The starting design was a 67-residue minibinder that laid two helices and a trailing loop against a bacterial transposase IS200-like domain-containing protein.

Target sequence: MGMKKTITPLEHQRDEHRVHLIAYRLIWCPRRRKSVLTGPIAHRCRELIREKCQEKSWEIIQLDIQPEHVHLLIRAWPTNSAAEVVKECKRITAHHLRHEFPALLKLPSMWTRSYFASTAGDISQETIQRYIDAQKGI

Starting binder sequence: MTPQEMLELLVDSMSAVSRMLSATDSPEEKKRLRETLSRLWDAAEELKKEYGLSSFAGGADGDDADQ

Modelled complex:
């Protein structure tokens, strides 16, 4: 008999709650969509988001920072909502970025209050191009 | 396609455009992709407002109005 784990009823019940991560695509932008996430600001924003995700044991699948937006593809725990993930990332970055880069104090706040989220799935460039073309028909 | 399904497609499209922005060095392509991203964002915001949609727990937090 190999050394198979004996699963107790209690461990069985808990495994279902602990083995699932949820993947989110999250997008948000600086206040008024200003193109402020450049150079040292972008670098620092990336570091802060990585630090928060490490603290929370969230897995960054992709983190893209462009001058006018943040895109985060992340695996988080099922007890973490998309809103909570965004809120935590916004809080740490707003605090440190505005403190370290005084030019950002000219904005009324670092980020808009809104964001967009979906559950992660692969989307091809072909599908995106079709949507872009179809957008004009809305 | 329902309005909710369209919103999800818009969000996924914004993510993909963001990846394309990271992958290109062409200033002309970057400009085009940024304009596309801006239009996708505006379309998504308008769709949420028009139909009262939420993308998961997403969208505005309470009565936040990002003007």
């Amino acid at each position: 008999m190999g050394m198979k784990k004996t699963i107790t009823p209690l461990e069985h019940q808990r495994d279902e709650h602990r083995v699932h991560l949820i993947a989110y695509r999250l997008i948000w932008c600086p206040r008024r969509r200003k193109s402020v996430l450049t150079g040292p600001i972008a670098h620092r924003c990336r570091e802060l988001i990585r630090e928060k995700c490490q603290e929370k044991s969230w897995e960054i699948i992709q983190l893209d920072i462009q001058p006018e937006h943040v895109h985060l593809l992340i695996r988080a725990w099922p007890t973490n909502s998309a809103a909570e993930v965004v809120k935590e990332c916004k809080r740490i970055t707003a605090h440190h970025l505005r403190h370290e880069f005084p030019a950002l104090l000219k904005l009324p706040s670092m980020w808009t209050r809104s964001y967009f989220a979906s559950t992660a799935g692969d989307i091809s460039q072909e599908t995106i191009q079709r949507y872009i073309d179809a957008q004009k028909g809305i | 396609m329902t309005p909710q399904e369209m919103l999800e497609l818009l969000v996924d499209s914004m993510s993909a455009v963001s990846r394309m922005l990271s992958a290109t060095d062409s200033p002309e392509e970057k400009k085009r992709l940024r304009e596309t991203l801006s239009r996708l964002w505006d379309a998504a915001e308008e769709l949420k407002k028009e139909y009262g949609l939420s993308s998961f727990a997403g969208g505005a937090d309470g009565d936040d109005a990002d003007q």

All structures and binding outcomes here were computed, and none was measured.

The binder's first helix crossed the target's strands, with Asp12 forming a salt bridge to target Arg25, and Ser15 and Ser18 hydrogen-bonding to target His71 and His69, respectively. On the second helix, Trp41 nestled among target residues including Ile27, Cys29 and Arg33. Both helices surrounded target Phe116, while the loop set Phe56 against the same strand.

The first mutant, Ser18Asn, replaced the serine that bonded to target His69 and rested on His71. With this mutation, the predicted affinity stayed about where it was. The asparagine kept the His71 contact and bonded to target Asp64 instead, while binder Arg19 lost its hold on target Gln62. The exchanges may have roughly cancelled, and the starting design remained the running best.

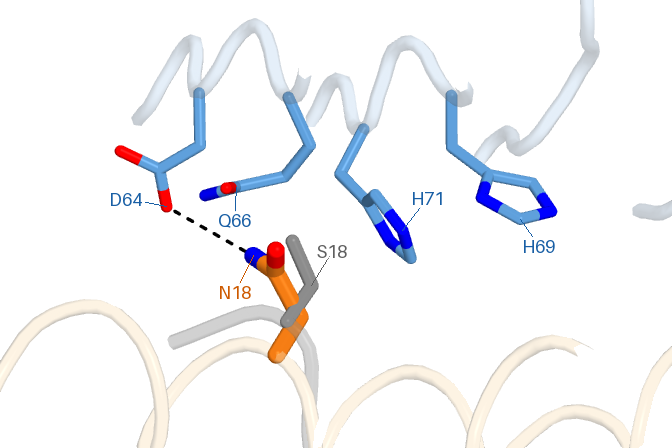
Ser18Asn, with the old side chain in gray, the new one in orange, and target Asp64, Gln66, His69 and His71 in blue. Throughout, dashed lines are the polar contacts of just the one model drawn; the text follows the consensus of the predictions, so the two can differ.

Glu45Arg reversed the charge of a second-helix residue lying against target Phe116. When the binder carried it, the modelled affinity fell. No reliable pose emerged, but one possibility is that a positive charge was unwelcome near target Arg33.

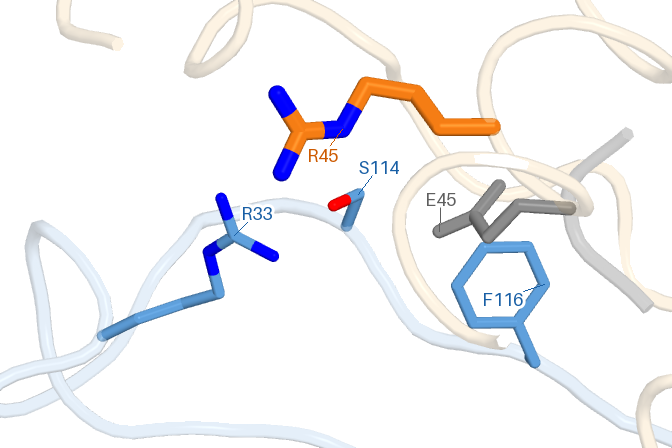
Glu45Arg with target Arg33, Ser114 and Phe116.

Leu40Val shortened a second-helix side chain that leaned on Tyr131, in a target helix. The predicted consequence for complex formation was a gain, and this mutant became the running best. The valine had no consistent partner, while binder Arg19 gained a contact with target His71 and binder Ala16 lost one with target Ile128. These contacts did not clearly explain the gain.

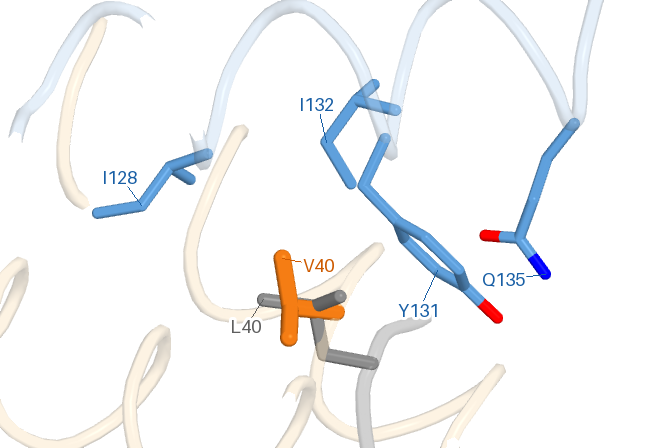
Leu40Val with target Ile128, Tyr131, Ile132 and Gln135.

Asp42Leu put a hydrophobic side chain where the second helix formed a salt bridge with target Arg33. For this variant, the computed affinity declined sharply. The binder could not be placed with confidence. Leucine cannot pair with arginine's charge, which suggests that the salt bridge was an important anchor.

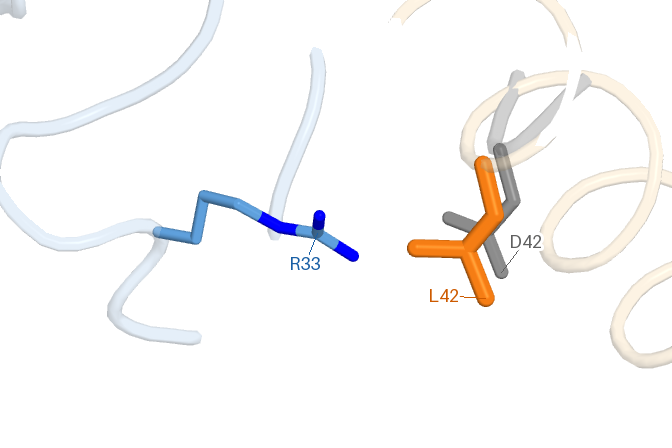
Asp42Leu with target Arg33.

Phe56Tyr added a hydroxyl to the ring in the binder's loop that lay along target Ala117, Ser118 and Thr119. With Phe56Tyr, the predicted affinity rose, and the mutation joined Leu40Val in the running best. The binder shifted, and the tyrosine touched target Ala82 along with Ala117 and Thr119. It probably preserved the flat aromatic packing while reaching a little farther.

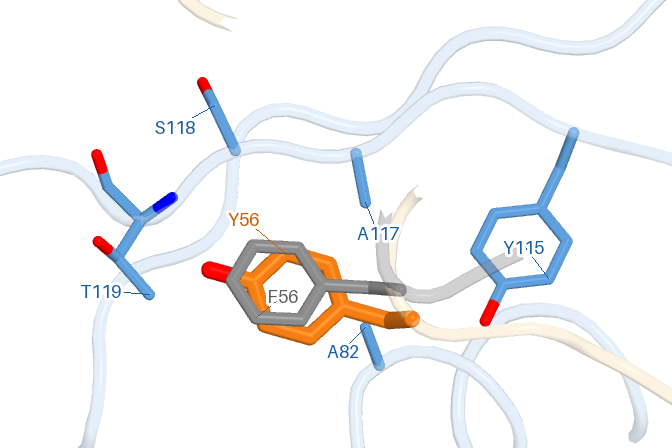
Phe56Tyr with target Ala82, Ala117, Ser118 and Thr119.

Trp41Asp exchanged the second-helix tryptophan, then touching target Ile27, Cys29, Arg33, His69 and Phe116, for a small acid. Once the binder carried it, the expected affinity fell steeply, and no dependable arrangement of the complex was found. Aspartate presumably could not replace the broad ring and brought a charge to a largely nonpolar patch.

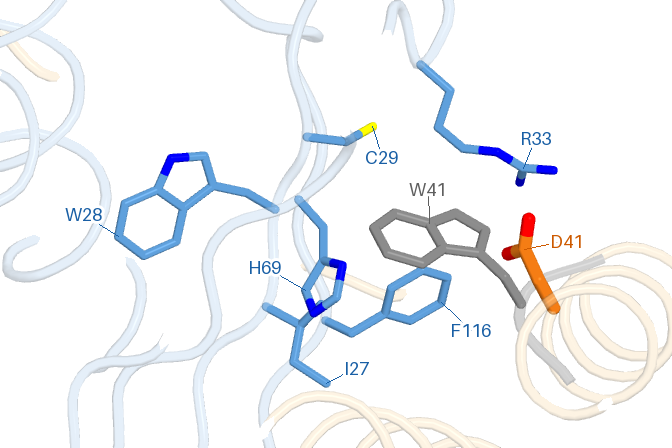
Trp41Asp with target Ile27, Cys29, Arg33, His69 and Phe116.

Leu7Tyr/Arg34Ser changed both helices. Leu7 had rested on target Phe116, while Arg34 had bonded to target Gln66, lain against Pro67 and formed a salt bridge with Glu68. The modelled consequence for binding was a large loss. In a shifted pose, Tyr7 found no lasting contact, Ser34 hydrogen-bonded to target Glu68 and His69, and binder Asp12 lost its salt bridge to target Arg25. Lost packing and lost charge pairs could both have contributed, so neither mutation could be singled out.

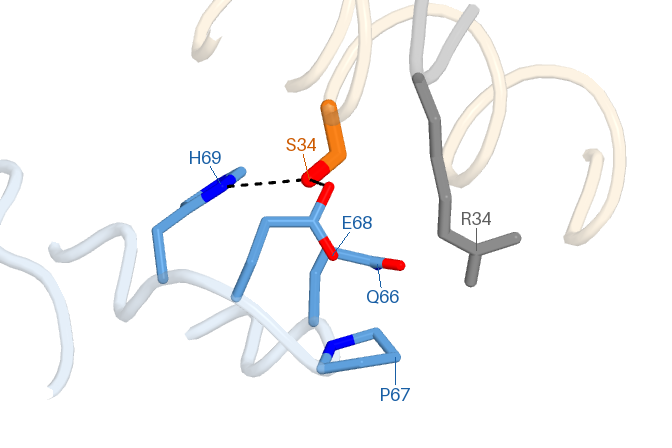
Arg34Ser with target Gln66, Pro67, Glu68 and His69.

Lys48Asn/Asp64Trp altered a second-helix lysine that lay on target Phe116 and bonded to the backbone of Tyr115, together with a binder loop aspartate that had no regular partner. For this variant, the predicted affinity declined greatly, and the pose was uncertain. Asparagine may have been too short to do the lysine's work, although the bulky tryptophan could also have been responsible.

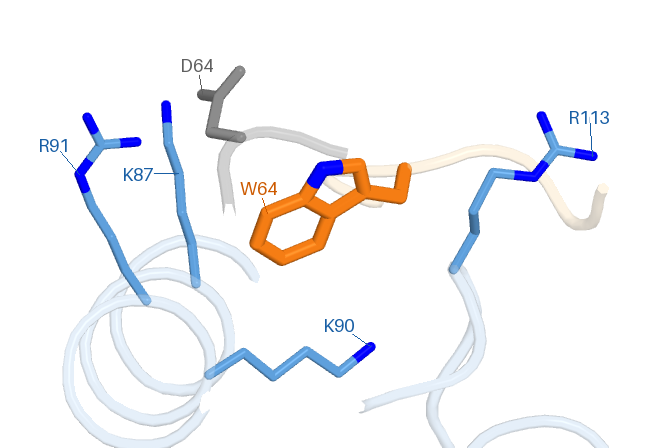
Binder Asp64Trp with target Lys87, Lys90, Arg91 and Arg113.

Glu45Ile/Gly62Asn replaced the glutamate on target Phe116 and a loop glycine that only grazed target Arg113. With this pair, the computed affinity dropped far below that of the running best. No trustworthy pose resulted. Isoleucine is nonpolar and suits a helix less well than glutamate, but its effect could not be separated from the loop change.

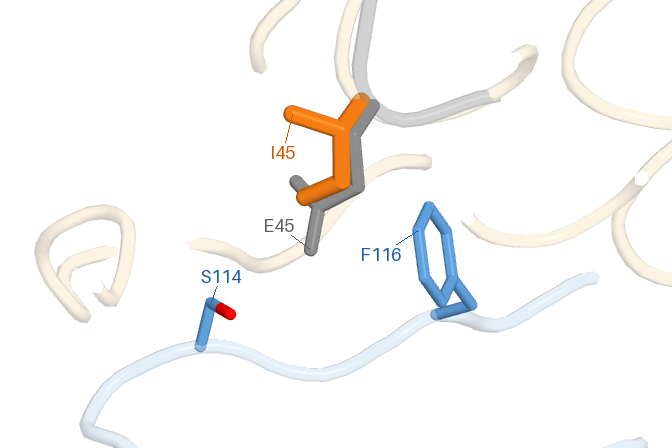
Glu45Ile with target Ser114 and Phe116.

Ser18Leu returned to the first-helix serine that bonded to target His69 and touched both it and His71. When the binder carried leucine there, the predicted affinity fell heavily. The leucine met target Ile27, Gln66 and His71, but the binder moved and its Ser22 lost a hydrogen bond to target Gln66. Since asparagine had been tolerated, this site seemed to need a compact hydrogen-bonding side chain.

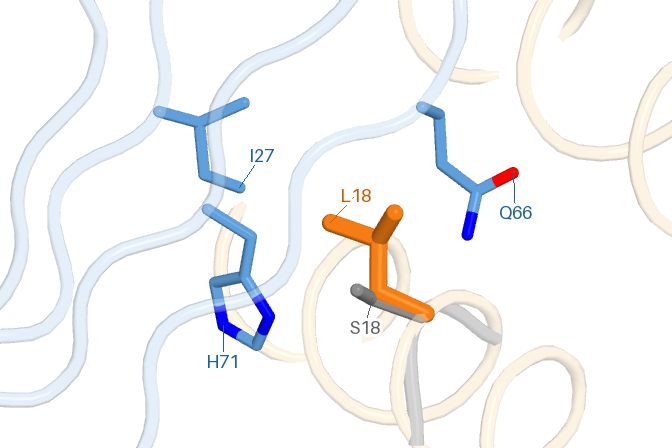
Ser18Leu with target Ile27, Gln66 and His71.

Glu45Leu changed only the glutamate lying against target Phe116. The computed consequence for complex formation was a large loss, with no well-defined pose. Leucine favors helices, so helix disruption was an unlikely cause. Taken with the arginine and isoleucine mutants, this suggested that the acidic group mattered, even beside an aromatic ring.

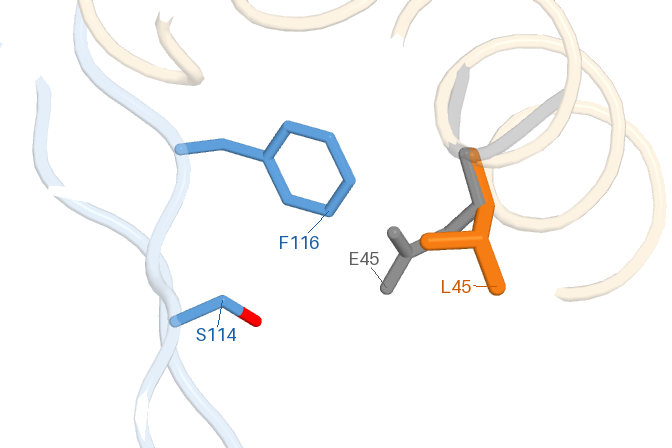
Glu45Leu with target Ser114 and Phe116.

Leu37Phe/Tyr56Phe enlarged a second-helix residue that merely brushed target Glu68 and His69, and restored phenylalanine where tyrosine touched target Ala82, Ala117 and Thr119. For this variant, the modelled affinity improved, and both mutations were carried forward with Leu40Val. The binder resettled with Phe37 against target Ile27 and His69, Phe56 against target Tyr24, Ala117 and Ser118, and Glu45 bonded to target Ser114. Fuller packing at position 37 was a plausible reason, though neither mutation was tested alone on this running best.

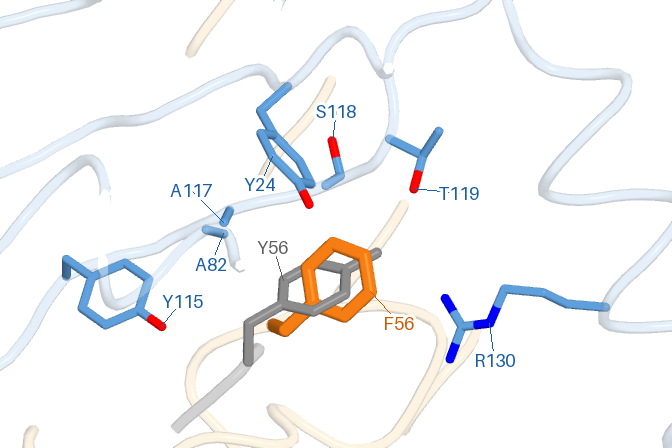
Tyr56Phe with target Tyr24, Ala82, Ala117, Ser118 and Thr119.

Phe56Trp enlarged the ring that now sat on target Tyr24, Ala117 and Ser118. With tryptophan there, the expected affinity fell. The pose moved, and the new ring touched target Tyr24, Ala82 and Ala117. The site apparently accommodated the single ring of phenylalanine or tyrosine more easily than a fused pair.

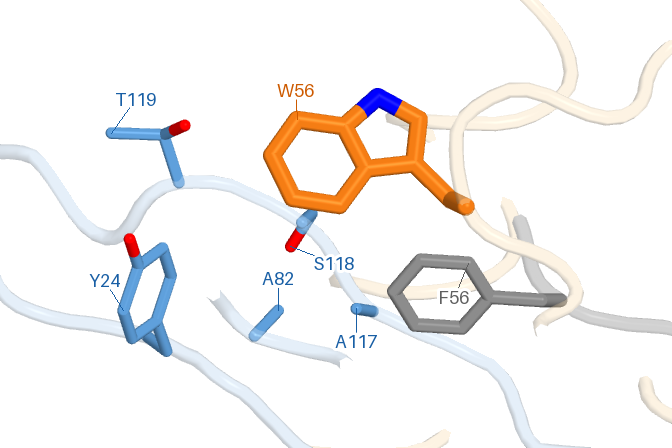
Phe56Trp with target Tyr24, Ala82, Ala117 and Ser118.

Leu21Asn/Phe56Asn placed amides at a first-helix position resting on target Gln66 and at the loop position on target Tyr24, Ala117 and Ser118. When the binder carried both, the predicted affinity fell sharply. In the altered pose, Asn21 hardly reached Gln66, and Asn56 only skimmed target Arg113, Ser114 and Tyr115. Lost hydrophobic packing at either site, or both, was the likely cause.

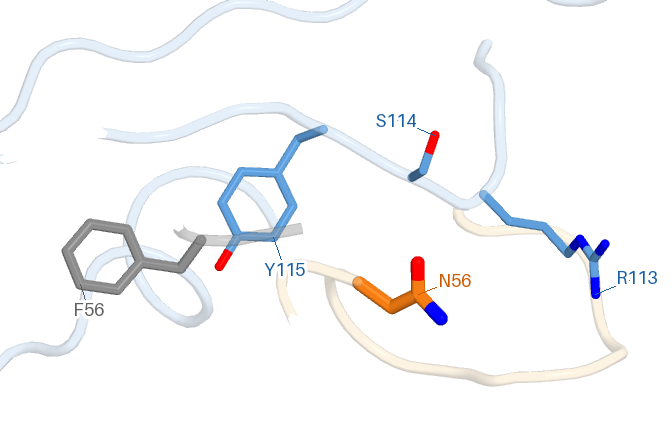
Phe56Asn with target Arg113, Ser114 and Tyr115.

Phe37Asn swapped the ring against target Ile27 and His69 for a small polar group. The modelled consequence for binding was a severe loss, and the binder had no convincing placement. This supported the idea that position 37 needed nonpolar bulk.

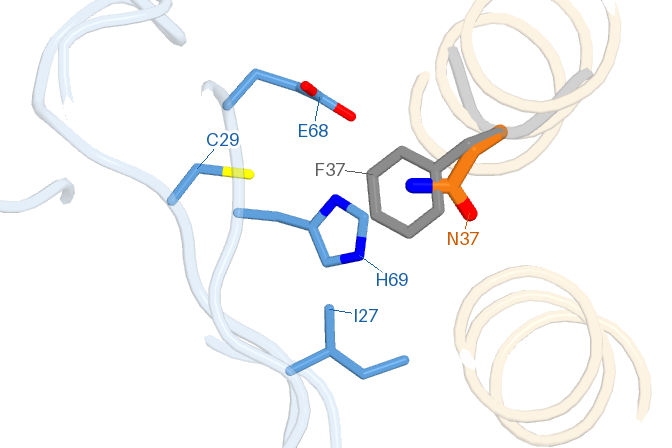
Phe37Asn with target Ile27, Cys29, Glu68 and His69.

Glu8Lys reversed the charge of a first-helix residue in only faint contact with target Ser118. For this variant, the predicted affinity improved, making it the running best. The lysine bonded to the backbone of target Thr119 and lay against Ile123, and a shift in pose brought binder Leu9 onto target Ile123, Ile128 and Tyr131. Lysine can donate a hydrogen bond to a backbone carbonyl, which glutamate cannot, and this may have drawn the helix toward the hydrophobic patch.

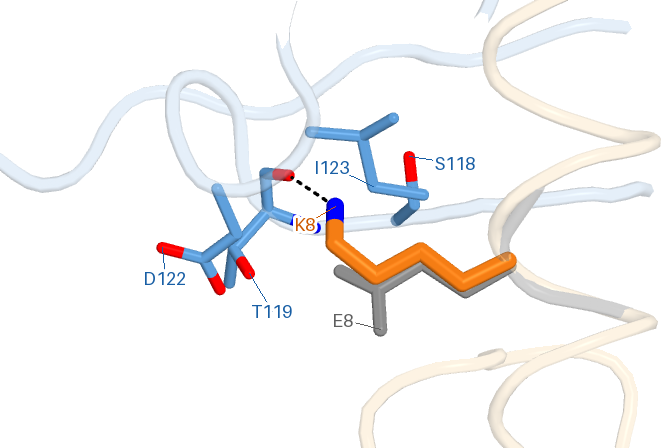
Glu8Lys with target Ser118, Thr119, Asp122 and Ile123.

That mutant was the best overall. It differed from the start by Glu8Lys/Leu37Phe/Leu40Val and was predicted to bind far better, with a confidently modelled interface.

Final binder sequence: MTPQEMLKLLVDSMSAVSRMLSATDSPEEKKRLRETFSRVWDAAEELKKEYGLSSFAGGADGDDADQ

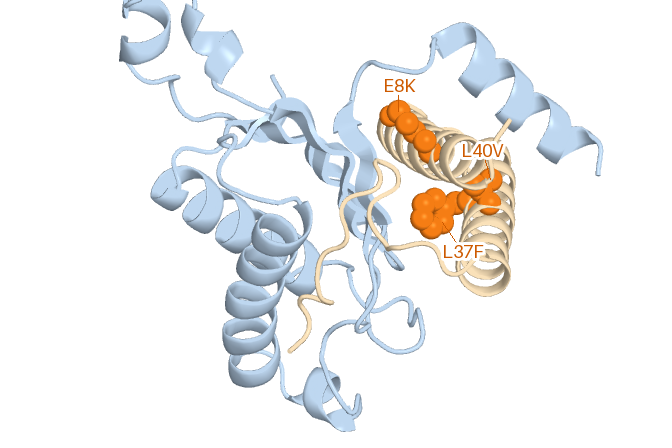
The whole final complex, with the target in pale blue, the binder in pale orange and the side chains that differ from the start as orange spheres.

Against this target, the predictions favored aromatic side chains at binder positions 37 and 41, covering target Ile27, and a single aromatic ring at position 56 beside target Ala117. They also favored acids at 42 and 45, a compact hydrogen-bonding residue at 18, lysine at 8, and valine over leucine at 40. Binder Leu7 and Lys48 on target Phe116, Leu21 on target Gln66, and Arg34 paired with target Glu68 looked worth keeping, although each was changed only in a double mutant. The predictions argued against replacing the aromatic anchors with small polar residues, enlarging position 56 to tryptophan, placing arginine at 45, or making positions 18, 42 and 45 hydrophobic.